# Mutating an antibody against a mosquito cystatin-like protein

The target was a putative cystatin-like protein from Aedes albopictus: MDGAPEPVRVGGVNPMENLETEHHDFIKAALEQSKTHAGRKYKIVRATQQVVAGSLHTFYIVFEDDETQQEYKITAWSRPWLQDKGEGLKLTFDKHEKK

The starting antibody Fv, with heavy and light chains each numbered sequentially: VH: QVQLVQSGAEVKKPGSSVKVSCKASGYTLTDHLLHWVRQAPGQGLEWIGYIFPLFDSTEYNQKFKDKATITADESTNTAYMELSSLRSEDTAVYYCARQENYIDYWGQGTLVTVSS VL: DIQMTQSPSTLSASVGDRVTITCSASSSLNYLHWYQQKPGKAPKLLIYTNDKLMSGVPARFSGSGSGTEFTLTISSLQPDDFATYYCHQNFYAPLTFGQGTKVEVK

All structures and binding outcomes here were computed, and none was measured.

## Variant 1

Our calculations indicated that S to A at heavy position 57, with E to N at heavy position 100, favored complex formation. Alanine kept serine's contact with target W77, perhaps suiting that ring better without a hydroxyl. Heavy position 100 lost its charge and remained peripheral. Neither mutation was tested alone, and both entered the working design.

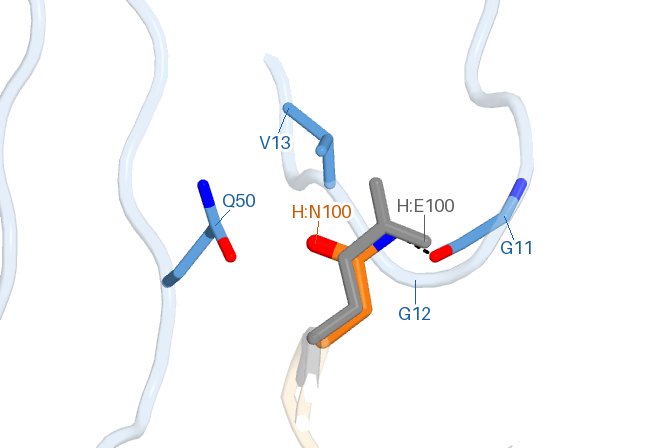
E to N at heavy position 100 near target G11, G12, V13 and Q50, with the old side chain gray, the new one orange and the target blue. Each close-up shows one of several predicted models, with close polar atoms joined by dashes; only those that persist from model to model count as bonds in the text.

## Variant 2

N to D at heavy position 100, with N to F at light position 90, was flagged for a predicted affinity loss. Aspartate hydrogen-bonded to target Q50, and phenylalanine settled against target V51 and V52. However, heavy Q99 lost its hydrogen bond to the target V51 backbone, which may have offset those gains.

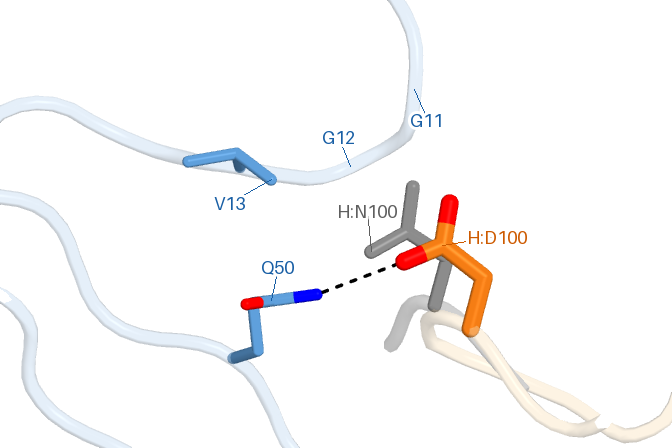
N to D at heavy position 100, near target G11, G12, V13 and Q50.

## Variant 3

The change was Y to L at heavy position 102, plus N to F at light position 90. The predicted hold was looser. Phenylalanine again met target V51 and V52, but leucine gave up tyrosine's faint contact with target V51, and heavy L33 left target V52 and A53.

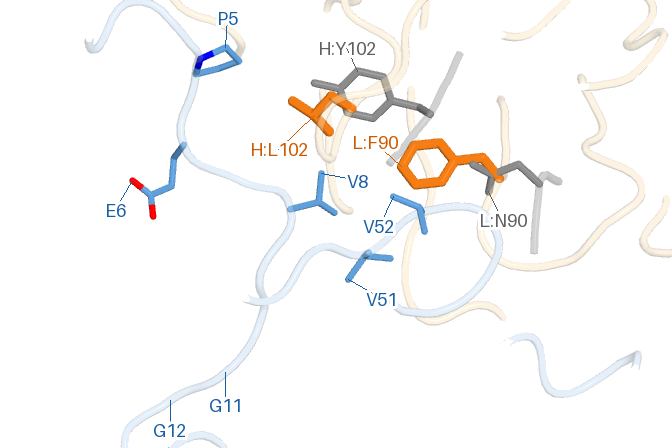
N to F at light position 90 and Y to L at heavy position 102, with target residues including G12, V51 and V52.

## Variant 4

F to I at heavy position 52, with Y to N at light position 31, made for a far worse predicted binder. Heavy F52 had rested on target L56 and W77, and light Y31 on target V51. Removing both rings probably cost hydrophobic packing, but the complex could not be modelled reliably.

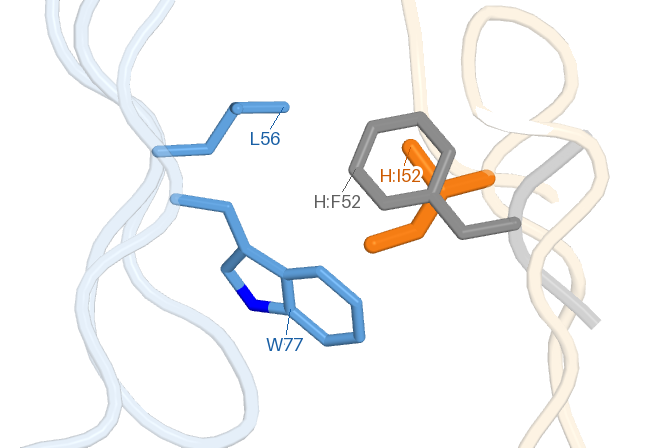
F to I at heavy position 52, with target L56 and W77.

## Variant 5

Our calculations indicated that N to D at heavy position 100, alone, disfavored complex formation. Aspartate only grazed target Q50, V51 and V52, while light F91 lost contact with target W81. A charge with no strong partner may have been a liability.

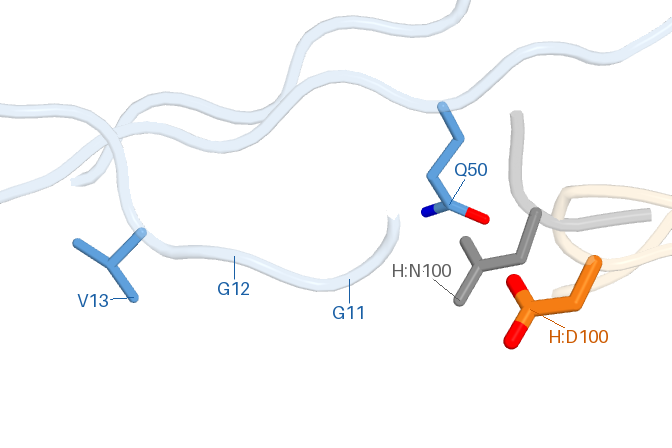
N to D at heavy position 100, beside target G11, G12, V13 and Q50.

## Variant 6

N to D at heavy position 100, I to S at heavy position 103 and N to F at light position 90 were together flagged for a predicted affinity gain. Light F90 covered target V51 and V52 and made a backbone hydrogen bond with target A53, while heavy N101 gained packing against target V51.

Only heavy S103 distinguished this from variant 2, so it tipped the balance in this combination. It merely brushed target G3, suggesting an indirect effect, perhaps on loop shape. All three mutations joined the working design.

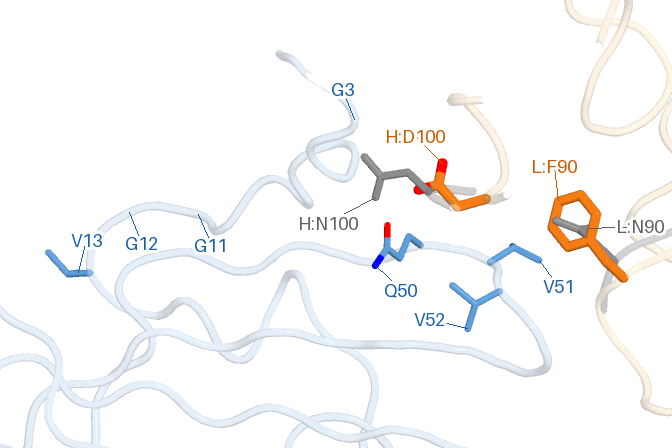
N to D at heavy position 100 and N to F at light position 90, with target residues including Q50, V51 and V52.

## Variant 7

The change was Q to I at heavy position 99, and the predicted hold was tighter. Both side chains only skimmed target V51 and V52, so direct contacts explained little. Elsewhere, heavy L33 reached target A53 and heavy L54 reached target T75, possibly reflecting better seating of the loops. The working design took this mutation.

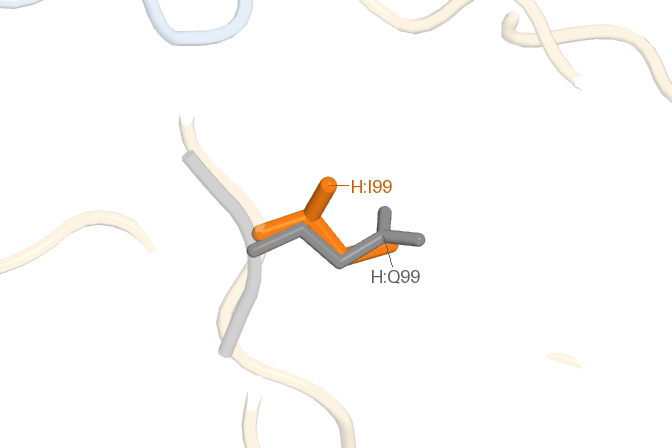
Q to I at heavy position 99, with the old binder laid onto the new pose.

## Variant 8

F to S at heavy position 52 made for a far worse predicted binder. Serine still touched target W77 but lost target L56, and the antibody shifted. New hydrogen bonds from heavy D31 and H32 to target Q50 apparently could not replace a ring spanning two hydrophobic side chains.

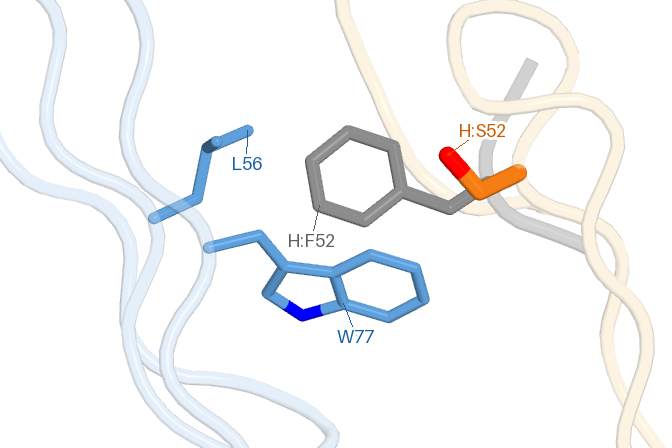
F to S at heavy position 52, with target L56 and W77.

## Variant 9

Our calculations indicated that F to G at heavy position 55 strongly disfavored complex formation. The ring had lain across target L56, T75, W77, K90, L91 and T92, whereas glycine made no lasting contact. Uncovering that patch likely outweighed a new salt bridge between heavy D31 and target K73.

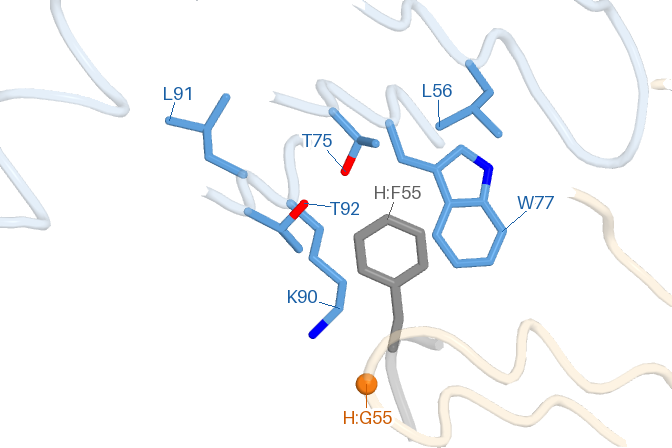
F to G at heavy position 55, with target L56, T75, W77, K90, L91 and T92.

## Variant 10

Three heavy mutations, F to L at position 52, L to T at position 54 and R to W at position 98, were flagged for a large predicted affinity loss. Leucine kept phenylalanine's partners, threonine lost target T92, and tryptophan leaned on target G11 and G12. The antibody moved, and heavy Y50 lost its hydrogen bond to target R79. No single mutation could be blamed.

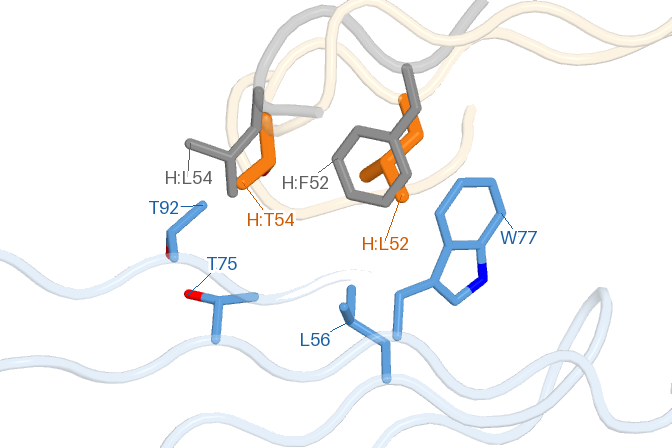
F to L at heavy position 52 and L to T at heavy position 54, with target L56, T75, W77 and T92.

## Variant 11

The change was Y to W at heavy position 50, plus F to L at light position 91. The predicted hold was much looser. Tryptophan kept target W77 but lost target A53 and the hydrogen bond to target R79. In the shifted complex, leucine traded target V51 and P80 for W81 and lost the backbone bond to target G54.

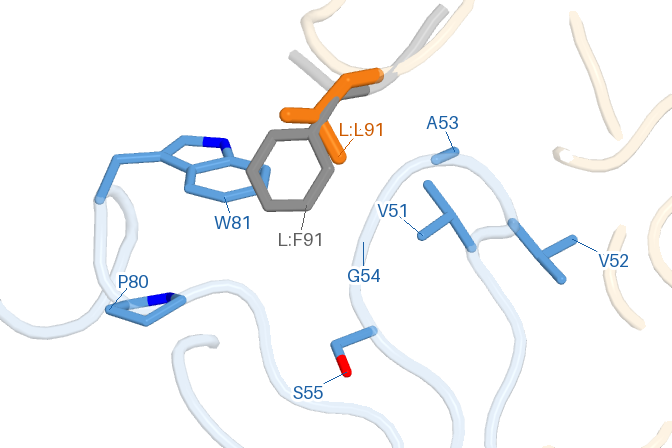
F to L at light position 91, with target residues including V51, G54, P80 and W81.

## Variant 12

F to E at heavy position 52, with Y to R at heavy position 102, made for a worse predicted binder. Glutamate lost target L56, while arginine abandoned tyrosine's packing against target G12 and N14 and its hydrogen bond to the latter. Charged side chains seemed poor substitutes for these rings, though their effects were not separated.

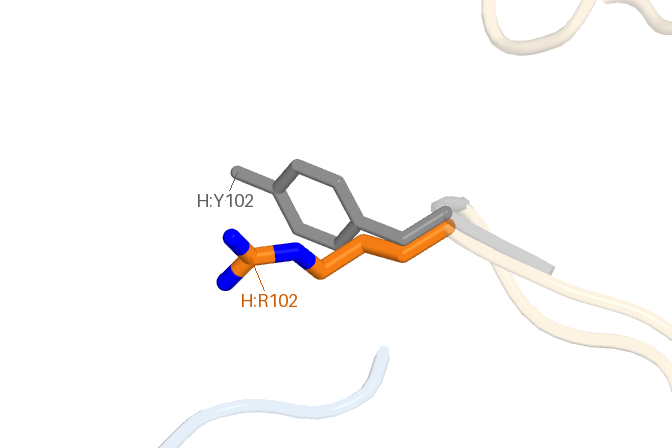
Y to R at heavy position 102, with the old binder laid onto the new pose.

## Variant 13

Our calculations indicated that F to H at light position 90 disfavored complex formation. Histidine kept target V51 and V52 and added hydrogen bonds to the target backbone, but the antibody shifted and heavy F55 lost target L56. Burying a more polar ring against valines may have cost more than those bonds returned.

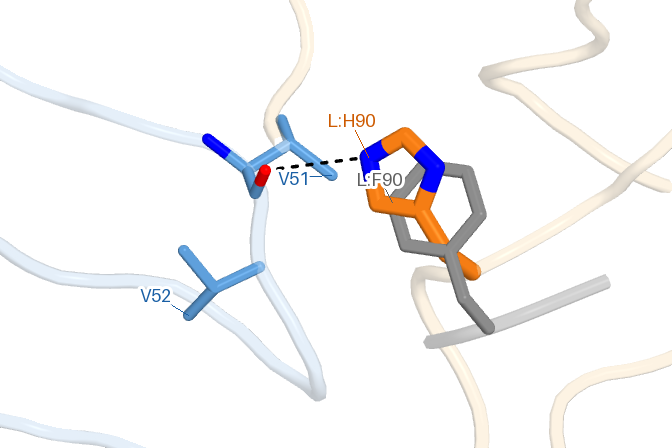
F to H at light position 90, with target V51 and V52.

## Variant 14

A to W at heavy position 57, A to L at light position 93 and L to M at light position 95 were flagged for a large predicted affinity loss. Tryptophan reached beyond target W77 to R79 and K90, leucine swapped target W81 for A53, and methionine found no stable partner. Heavy E59 lost its hydrogen bond to target W81. The added bulk may have displaced the antibody.

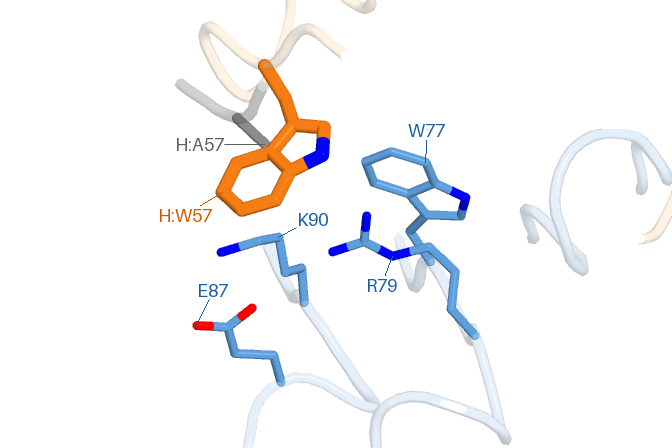
A to W at heavy position 57, with target W77, R79, E87 and K90.

## Variant 15

The change combined Y to A at heavy position 50, F to Y at heavy position 55 and F to Y at light position 91. The predicted hold was looser. Both new tyrosines preserved most contacts, and heavy Y55 hydrogen-bonded to target T75. Alanine lost target A53, W77 and R79, a plausible but unisolated cause.

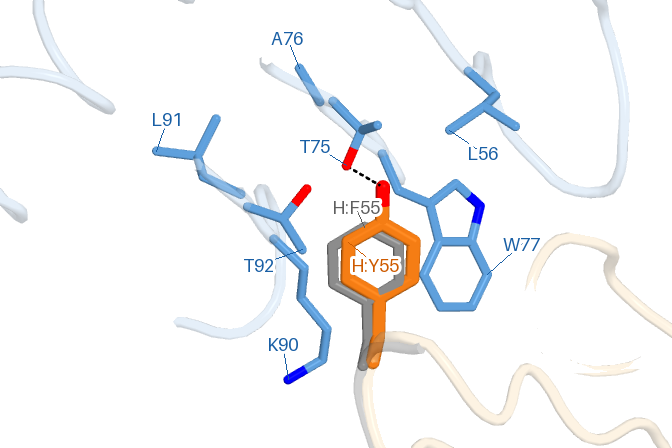
F to Y at heavy position 55, with target residues including L56, T75, W77 and T92.

## Variant 16

Y to I at heavy position 50 made for a far worse predicted binder. Isoleucine kept target W77, but the contact with target A53 and the hydrogen bond to target R79 disappeared as the antibody moved. Hydrophobicity alone seemed insufficient without tyrosine's reach and hydroxyl.

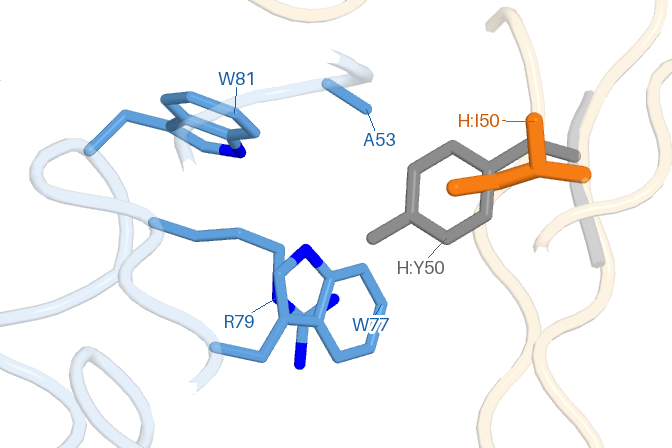
Y to I at heavy position 50, with target A53, W77, R79 and W81.

## Variant 17

Our calculations indicated that Y to R at heavy position 50, with F to N at heavy position 55, strongly disfavored complex formation. No trustworthy arrangement emerged, so the new contacts were unknown. Losing two rings around target W77 and placing a positive charge near target R79 could both have hurt.

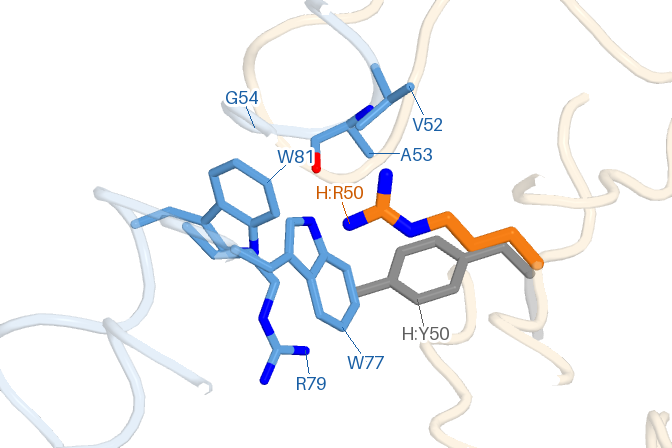
Y to R at heavy position 50, laid onto the earlier design's pose, with target residues including A53, W77 and R79.

## Variant 18

Y to F at light position 92 was flagged as leaving predicted affinity about the same. Either ring rested against target W81, suggesting that the hydroxyl contributed little. The working design kept tyrosine.

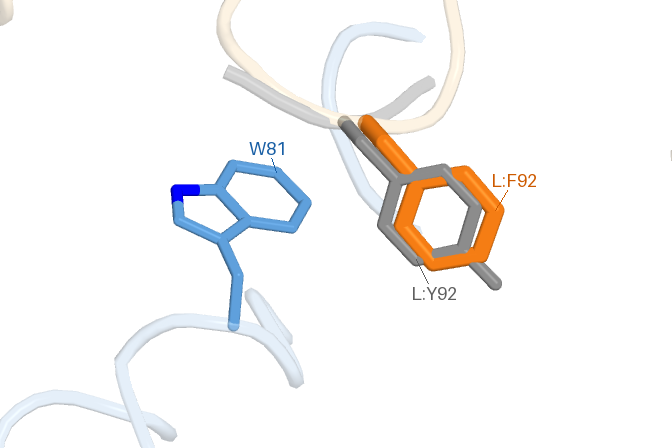
Y to F at light position 92, with target W81.

## What this target wants from a binder

Variant 7 was the best overall, with a confidently modelled interface and far better predicted binding than the start. It carried heavy A57, I99, D100 and S103, plus light F90.

Its sequence: VH: QVQLVQSGAEVKKPGSSVKVSCKASGYTLTDHLLHWVRQAPGQGLEWIGYIFPLFDATEYNQKFKDKATITADESTNTAYMELSSLRSEDTAVYYCARIDNYSDYWGQGTLVTVSS VL: DIQMTQSPSTLSASVGDRVTITCSASSSLNYLHWYQQKPGKAPKLLIYTNDKLMSGVPARFSGSGSGTEFTLTISSLQPDDFATYYCHQFFYAPLTFGQGTKVEVK

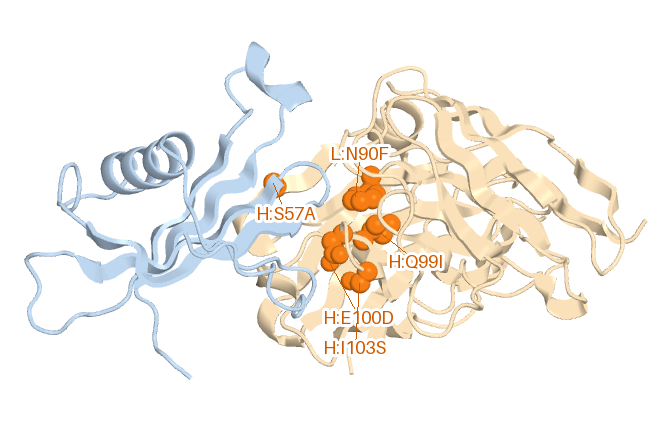
The whole final complex, with the target pale blue, the binder pale orange and side chains that differ from the start as orange spheres.

The predictions favored an aromatic cluster around target W77: heavy Y50 with its hydrogen bond to target R79, heavy F52 bridging to target L56, and heavy F55 spread across the neighboring strands. Small heavy A57 fitted alongside, while acidic heavy E59 paired with target R79 and hydrogen-bonded to target W81.

Along target V51 to G54, they favored nonpolar rings at light positions 90 and 91, supported by light Y31 and the hydrogen bonds of heavy N101. Light position 92 accepted tyrosine or phenylalanine. Heavy I99 and S103 appeared to help indirectly, and heavy D100 and light F90 were favored only in combination with that serine.

The predictions argued against shrinking or charging the central aromatics, and against adding bulk at several neighboring sites together. Extra hydrogen bonds or salt bridges did not rescue variants that gave up that core packing.